A phenylalanine at the end of a helix is the landmark of this binding site, with oily side chains and an arginine nearby. It belongs to the target, a nucleotide modification associated domain-containing protein from a prokaryotic dsDNA virus, possibly shown here as just one domain. The binder is a nanobody.

Target sequence: MTDQTFHTALKEMAELHDKKNLDYGTDEDPFANVRASEEFGIPAWLGAIVRANDKMSRLKTFAKKRQLANESVEDSLLDLANYAVIALVLYRQAEAIHGREAPEVNG

Starting nanobody: QVQLVESGGGLVQPGGSLRLSCAASGISVRNSLAGWYRQAPGKQRELVARSLPGLFDVYADSVKGRFTISRDNDKSTVYLQMNSLKPEDTAVYYCNILDLNPPGGGAVNSWGQGTQVTVSS

Structure prediction before any mutation:
């Protein structure tokens, strides 16, 4: 039932995410770099979507011109997939906080 | 090095229009978050407009329907079209560009030097 080619790609995605997280994240917040949009009032999951959209734009350019400036098609595809998963994780974290917030403070 | 240069400010009568430009060098504006902020004398800097590329734009309530943010990716330029100007719009206007995916990783936040807009009779 399980497609080994698909699962191999998922493992590749996880390894890439872990490698980049070590380069740009912290032990306390593995999404520190992704959260930069929050400084400007934009939810972190939307910041991840903006990054995903950048990767989609690069793929559109390749489809038209068969050229990318500074990264391969495979790298762009992996990054696009990872940012979608990051957006999902960040969205769930925000919904869990909002869903558990009390409306008032007890005195 | 990223540089942002605002232009298009000036003195205009109430009801008039201005178009502010923010020319960017050293970055692509195509996939960056772009914003315009303003600061009047004695007040805190406030958001006027922000554009999320490929998604949507956000405006302060005080300027909705009158101001429009846009970009020309080929010219690396962000615009603020300001119509139906009021004395309350008098401020220094600052361009802000946040590149969430620069070469080398991380994020790069850039600000312009500001351009004065004065709305007076």
């Amino acid at each position: 039932m399980t497609d080994q080619t698909f699962h191999t790609a998922l493992k590749e995605m996880a390894e890439l995410h872990d490698k980049k997280n070590l380069d740009y994240g912290t032990d306390e917040d593995p999404f520190a770099n992704v959260r930069a949009s929050e400084e400007f009032g934009i939810p972190a999951w939307l910041g991840a979507i903006v990054r995903a959209n950048d990767k989609m734009s690069r793929l559109k350019t390749f489809a038209k011109k068969r050229q990318l400036a500074n990264e391969s098609v495979e790298d762009s595809l992996l990054d696009l997939a990872n940012y979608a998963v990051i957006a999902l994780v960040l969205y769930r974290q925000a919904e869990a906080i909002h869903g558990r917030e009390a409306p008032e403070v007890n005195g | 090095q990223v540089q942002l240069v605002e232009s298009g400010g000036g003195l205009v009568q109430p009801g008039g229009s201005l178009r502010l430009s923010c020319a960017a060098s050293g970055i692509s504006v195509r996939n960056s978050l772009a914003g315009w902020y303003r600061q009047a004398p004695g007040k805190q800097r406030e958001l006027v407009a922000r554009s999320l590329p490929g998604l949507f734009d956000v405006y302060a309530d005080s300027v909705k329907g009158r101001f429009t943010i846009s970009r020309d990716n080929d010219k690396s330029t962000v615009y603020l079209q300001m119509n139906s100007l009021k004395p309350e719009d008098t401020a220094v206007y600052y361009c802000n560009i946040l590149d969430l995916n620069p070469p080398g990783g991380g994020a790069v936040n850039s600000w312009g030097q500001g351009t004065q807009v004065t709305v007076s009779s």

Numbering runs sequentially along each chain, without an antibody scheme. Every structure here is computed, and every outcome comes from comparing predicted interfaces, with nothing measured. Each candidate makes one or more swaps in the incumbent, the best nanobody so far, and is judged against it.

## Candidate 1: position 58

Q: The binder's Val58, in CDR2, has no lasting contact with the target. What does p.Val58Thr do?

A: The swap is predicted to be advantageous, and this candidate becomes the incumbent. Threonine adds a hydroxyl at a similar size, but it makes no lasting contact either, so the contacts leave the gain unexplained.

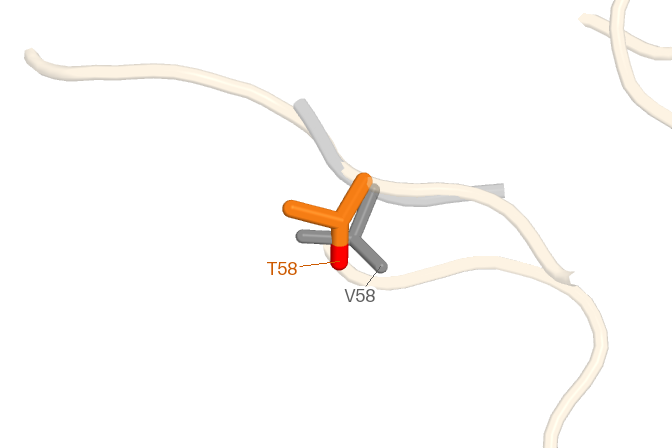
The p.Val58Thr swap, with no target residue near enough to draw; close-ups show old side chains in gray, new ones in orange and target residues in blue. Only one of the repeated predictions is pictured each time, with dashes for its possible hydrogen bonds; the text follows the consensus of the predictions, so the two can differ.

## Candidate 2: positions 50, 100, 101 and 105

Q: In CDR2, binder Arg50 hydrogen-bonds to the target's Phe40 backbone and touches Phe40, Gly41 and Ile42. In CDR3, Leu100 rests against target Gly47, Val50 and Arg51, Asn101 hydrogen-bonds to Arg51, and Gly105 grazes Tyr24 and Asn33. How do p.Arg50Phe, p.Leu100Thr, p.Asn101Asp and p.Gly105Asn fare together?

A: The set is predicted to be damaging. Binder Asp101 gains a salt bridge to target Arg51, but Phe50 keeps only Ile42, Thr100 merely skims the surface, and Asn105 makes no lasting contact. The losses may outweigh the charge pair, though no swap is isolated.

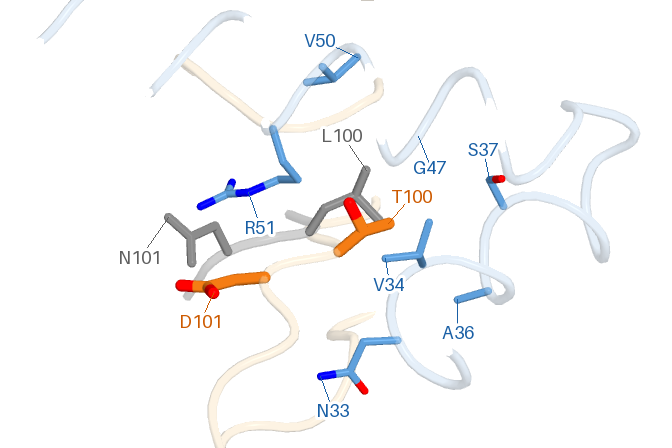
The p.Leu100Thr and p.Asn101Asp swaps near target Asn33, Gly47, Val50 and Arg51.

## Candidate 3: position 105

Q: Binder Gly105 only brushes target Tyr24 and Asn33. What follows from p.Gly105Leu alone?

A: Leucine is predicted to be tolerated, with no clear change, so the incumbent stays. It just grazes target Asn33, probably burying too little of its oily surface to matter.

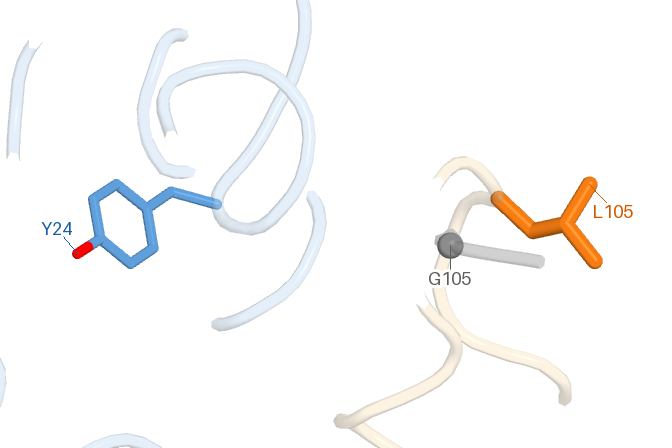
The p.Gly105Leu swap with target Tyr24.

## Candidate 4: position 98

Q: Binder Leu98, in CDR3, lies against target Ala36 and Phe40. What happens with p.Leu98Asn?

A: This swap is predicted to be damaging, and the nanobody can no longer be placed reliably on the target. Asparagine is close to leucine in size, but its polar amide is probably a poor partner for a methyl group and an aromatic ring.

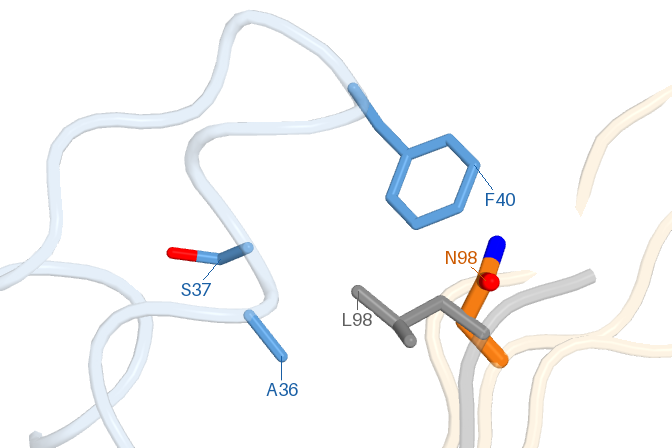
The p.Leu98Asn swap beside target Ala36, Ser37 and Phe40.

## Candidate 5: position 53

Q: Binder Pro53, in CDR2, sits against target Val50. How does p.Pro53Val compare?

A: Valine is predicted to be damaging. It still meets target Val50, but the nanobody moves: binder Arg50 loses target Gly41 and Ile42, and Leu98 loses Ala36, although Leu100 gains Ser37. Proline's ring restricts the backbone, so it may help hold CDR2 in shape.

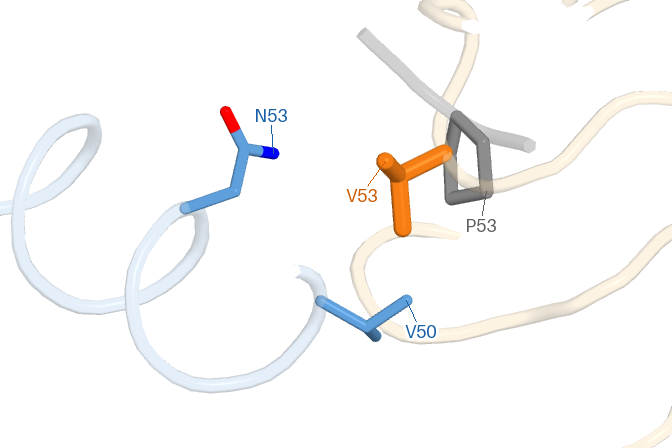
The p.Pro53Val swap with target Val50 and Asn53.

## Candidate 6: position 52

Q: Binder Leu52, in CDR2, nestles among target Ile42, Leu46 and Val50. What comes of p.Leu52Met?

A: The change is predicted to be damaging. Methionine keeps only Ile42, while binder Leu100 loses target Gly47 and Asn101 lets go of Arg51. Although hydrophobic, a slim, flexible side chain may cover this patch less well.

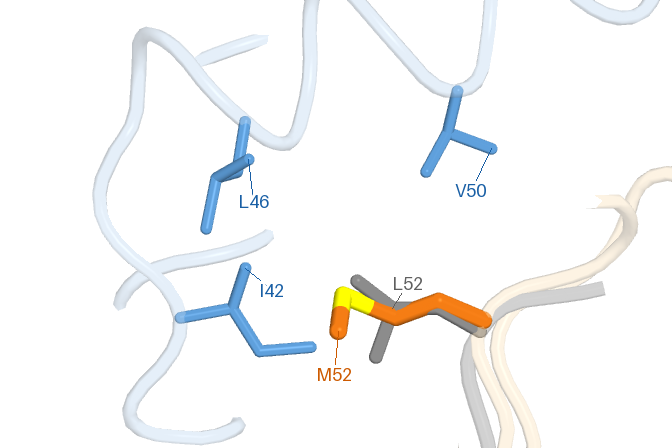
The p.Leu52Met swap with target Ile42, Leu46 and Val50.

## Candidate 7: position 55

Q: Binder Leu55, also in CDR2, touches target Ile49 and Val50. What is the effect of p.Leu55Trp?

A: Tryptophan is predicted to be damaging. It keeps target Ile49 but loses Val50, and binder Leu52 comes away from Ile42. New CDR3 hydrogen bonds to target Asp54 and Arg51 do not make up the difference. The broad ring may fit this helix face poorly.

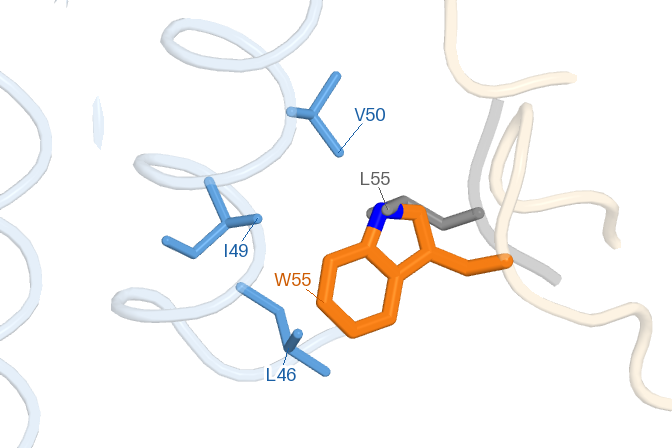
The p.Leu55Trp swap with target Leu46, Ile49 and Val50.

## Candidate 8: position 100

Q: Binder Leu100 lies along target Gly47, Val50 and Arg51, and its backbone hydrogen-bonds to Arg51. What about p.Leu100Ile?

A: This one is predicted to be tolerated, about level with the incumbent, which stays. Isoleucine keeps target Gly47 and Arg51 but drops Val50. Hydrogen bonds to Arg51 from binder positions 100 and 101 disappear, while Leu98 gains target Ser37. Similar hydrophobic bulk seems sufficient here.

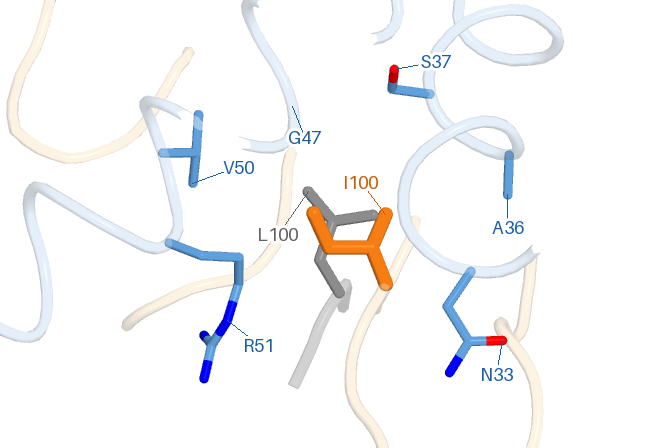
The p.Leu100Ile swap with target Gly47, Val50 and Arg51.

## Candidate 9: positions 35, 98, 100 and 106

Q: Binder Gly35, in CDR1, grazes target Phe40, and Gly106, in CDR3, grazes Tyr24 and Asn33. Leu98 meets target Ala36 and Phe40, and Leu100 meets Gly47, Val50 and Arg51. What do p.Gly35His, p.Leu98Gly, p.Leu100Thr and p.Gly106Ile yield?

A: Together they are predicted to be damaging, and no trustworthy binding arrangement emerges. Removing both leucines' oily bulk is a plausible cause, consistent with candidate 4, but the other swaps could contribute.

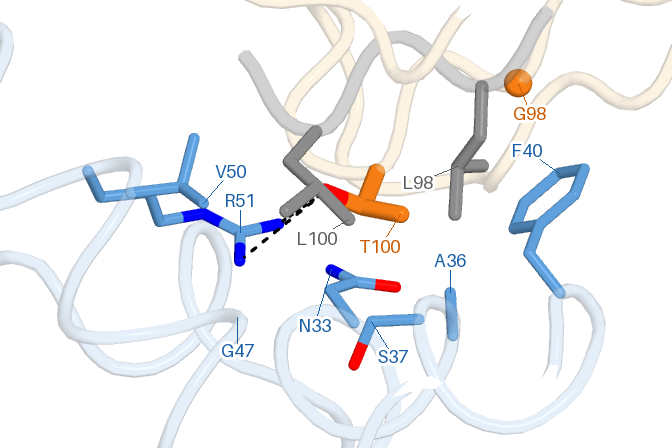
The p.Leu100Thr and p.Leu98Gly swaps near target Ala36, Phe40, Val50 and Arg51.

## Candidate 10: positions 35, 97, 98 and 109

Q: Binder Gly35 and CDR3's Ile97 lightly touch target Phe40, Leu98 rests on Ala36 and Phe40, and CDR3's Asn109 skims Glu39. Where do p.Gly35Arg, p.Ile97Pro, p.Leu98Pro and p.Asn109Arg lead?

A: They are predicted to be severely damaging, leaving the nanobody's placement uncertain. Adjacent prolines could distort the base of CDR3, and arginine at 35 could crowd target Phe40, but these effects cannot be separated.

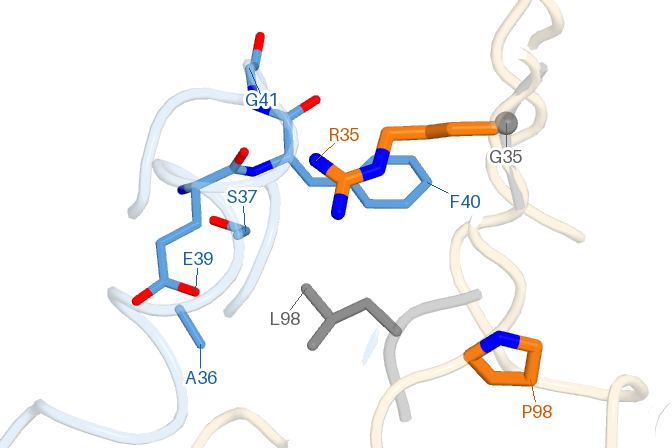
The p.Leu98Pro and p.Gly35Arg swaps, overlaid on the incumbent's pose, near target Ala36, Glu39 and Phe40.

## Candidate 11: position 52

Q: Binder Leu52 contacts target Ile42, Leu46 and Val50. What does p.Leu52Tyr bring?

A: Tyrosine is predicted to be advantageous, giving a new incumbent that also carries Thr58. Tyr52 keeps target Ile42 and Leu46, gives up Val50, and both touches Gly107 and hydrogen-bonds to its backbone. The nanobody resettles, bringing its Arg50 and framework Leu47 against target Gly107 while shedding some contact with Phe40. A rigid ring with a polar tip probably suits an oily patch bordered by exposed backbone.

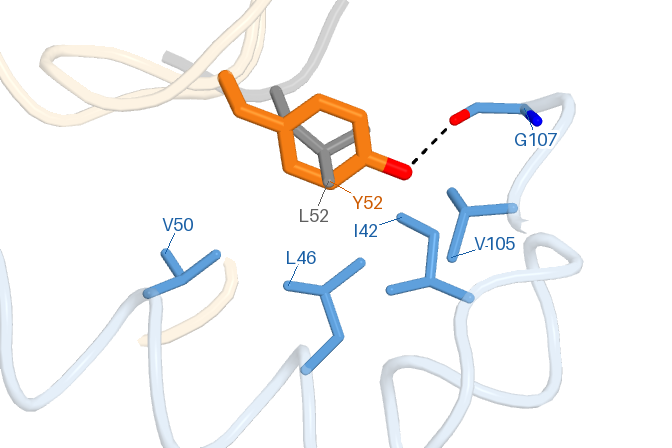
The p.Leu52Tyr swap with target Ile42, Leu46, Val50 and Gly107.

## Candidate 12: positions 31, 96, 101 and 106

Q: In CDR1, binder Asn31 hydrogen-bonds to target Asp54. In CDR3, Asn96 currently has no lasting contact, Asn101 leans on target Arg51, and Gly106 makes a backbone hydrogen bond to Asn33. How do p.Asn31Lys, p.Asn96Trp, p.Asn101Asp and p.Gly106Leu perform?

A: The combination is predicted to be strongly advantageous, and the whole set carries forward. Binder Trp96 lies against target Phe40, Asp101 forms a salt bridge with Arg51, and as the nanobody repositions, its Arg30 pairs with target Asp54. Lys31, however, sits near the similarly positive Arg51, and Leu106 only brushes Tyr24 and Asn33. Aromatic contact and charge pairing plausibly explain the gain, but no single swap can be credited, and Asp101 also appeared in the damaging candidate 2.

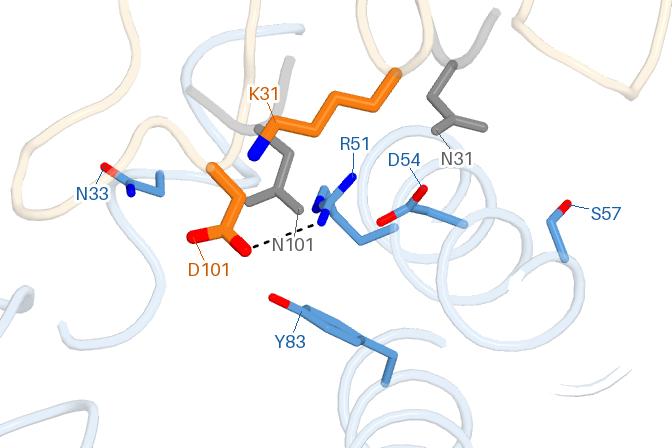
The p.Asn101Asp and p.Asn31Lys swaps near target Asn33, Arg51 and Asp54.

## Candidate 13: positions 53, 101, 102 and 106

Q: Binder Pro53 touches target Val50 and makes a backbone hydrogen bond to Asn53. Asp101 pairs with target Arg51, neighboring Pro102 has no lasting contact, and Leu106 brushes Tyr24 and Asn33. What results from p.Pro53Met, p.Asp101Glu, p.Pro102Tyr and p.Leu106Trp?

A: These swaps are predicted to be highly damaging, with no dependable docking. Glutamate preserves the negative charge, so lost proline stiffness or added bulk may be responsible, though neither is tested separately.

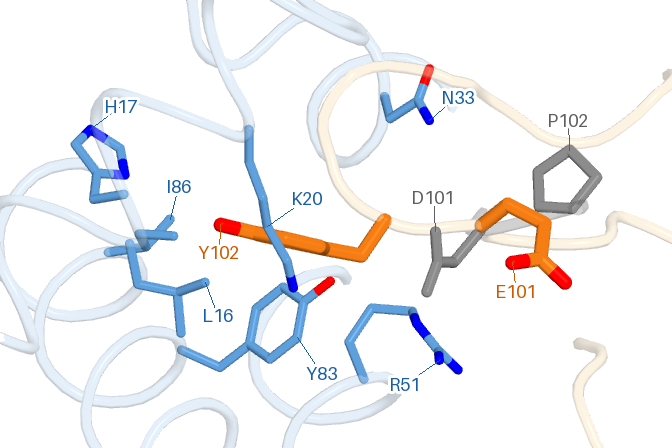
The p.Pro102Tyr and p.Asp101Glu swaps, overlaid on the incumbent's pose, near target Lys20, Asn33, Arg51 and Tyr83.

## Candidate 14: position 55

Q: Binder Leu55 now touches target Val50 and Asn53. What does p.Leu55Phe do?

A: Even alone, the swap is predicted to be severely damaging. Phenylalanine keeps target Asn53 but trades Val50 for Ile49. Tryptophan also lost Val50, suggesting that leucine's branched tip fits where flat rings do not, although this modest contact change hardly explains so large a drop.

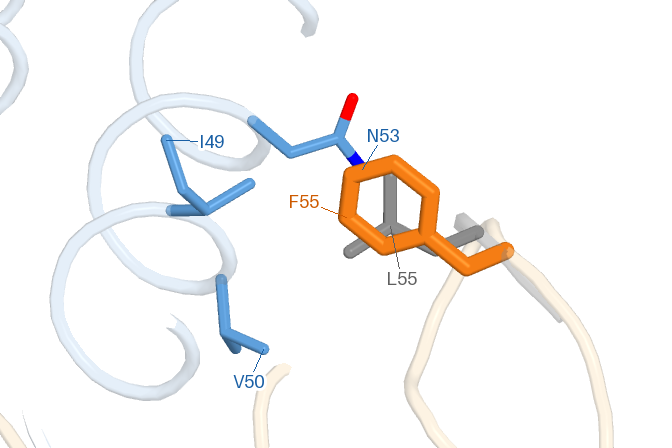
The p.Leu55Phe swap with target Ile49, Val50 and Asn53.

## Candidate 15: positions 50, 53, 55 and 106

Q: Binder Arg50 hydrogen-bonds to the target's Phe40 backbone and touches Ile42. Pro53 and Leu55 both engage target Val50 and Asn53, while Leu106 skims Tyr24 and Asn33. How do p.Arg50Lys, p.Pro53Asn, p.Leu55Ile and p.Leu106Tyr turn out?

A: The group is predicted to be very damaging, and the model finds no convincing placement. Lysine and isoleucine keep their predecessors' chemistry but alter shape, and the proline goes too. Together they may unsettle CDR2, with no single culprit identifiable.

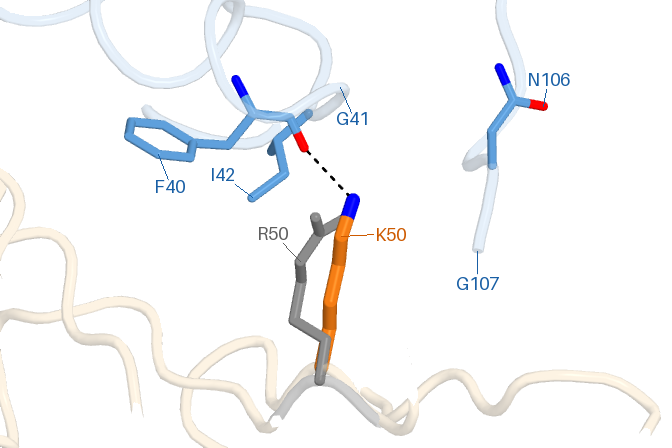
The p.Arg50Lys swap with target Phe40, Gly41, Ile42 and Gly107.

## Candidate 16: positions 52, 58, 96 and 101

Q: Binder Tyr52 touches target Ile42 and Leu46, and both it and Thr58 now hydrogen-bond to the target's Gly107 backbone. Trp96 meets target Phe40, and Asp101 pairs with Arg51. What follows from p.Tyr52Leu, p.Thr58Gly, p.Trp96Asn and p.Asp101Met?

A: The set is predicted to be heavily damaging. Binder Leu52 touches target Ile42 and Val50, Asn96 still reaches Phe40, and Met101 lies against Arg51 and Asp54, while Gly58 has no lasting contact. Gone are the hydrogen bonds to target Gly107, the salt bridge to Arg51, and binder Arg50's bond to Phe40. These polar links probably matter collectively.

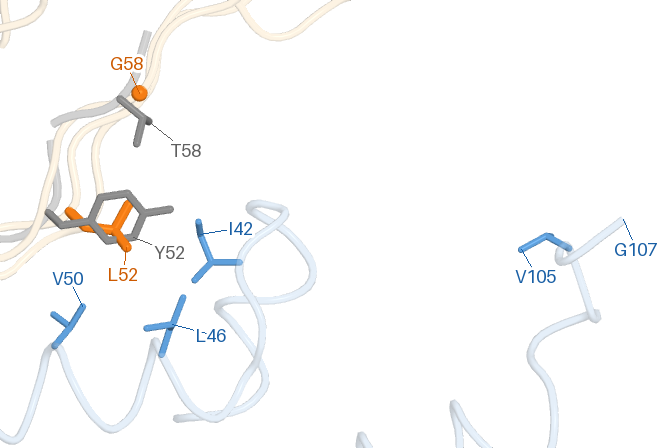
The p.Tyr52Leu and p.Thr58Gly swaps with target Ile42, Leu46, Val50 and Gly107.

## The resulting design

Candidate 12 is the overall best, carrying p.Asn31Lys, p.Leu52Tyr, p.Val58Thr, p.Asn96Trp, p.Asn101Asp and p.Gly106Leu. It is predicted to be far better than the start, with moderate confidence in its modelled interface.

Final nanobody: QVQLVESGGGLVQPGGSLRLSCAASGISVRKSLAGWYRQAPGKQRELVARSYPGLFDTYADSVKGRFTISRDNDKSTVYLQMNSLKPEDTAVYYCWILDLDPPGGLAVNSWGQGTQVTVSS

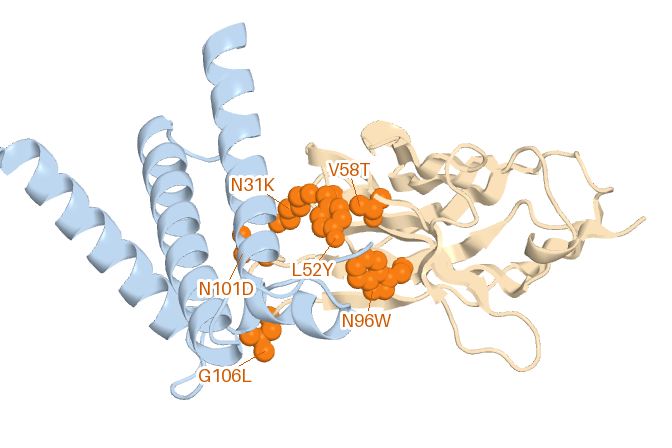
The final complex, with the target pale blue, the binder pale orange and side chains that differ from the start as orange spheres.

## What this target wants

The predictions favor hydrophobic cover for target Phe40 from binder Leu98, joined by Trp96, with Arg50 bonding to its backbone. For the patch formed by target Ile42, Leu46 and Val50, they favor tyrosine at binder position 52, proline at 53 and leucine at 55. Hydroxyl-bearing side chains at 52 and 58 reach target Gly107, though that residue ends the sequence shown and may be mobile.

Beside target Arg51, leucine or isoleucine serves at binder position 100. The best design also pairs binder Asp101 with target Arg51 and binder Arg30 with target Asp54, although neither pairing is tested alone.

The predictions argue against methionine at binder position 52, aromatic rings at 55, and replacing Pro53 or Leu98, since every candidate that does so falls behind its incumbent.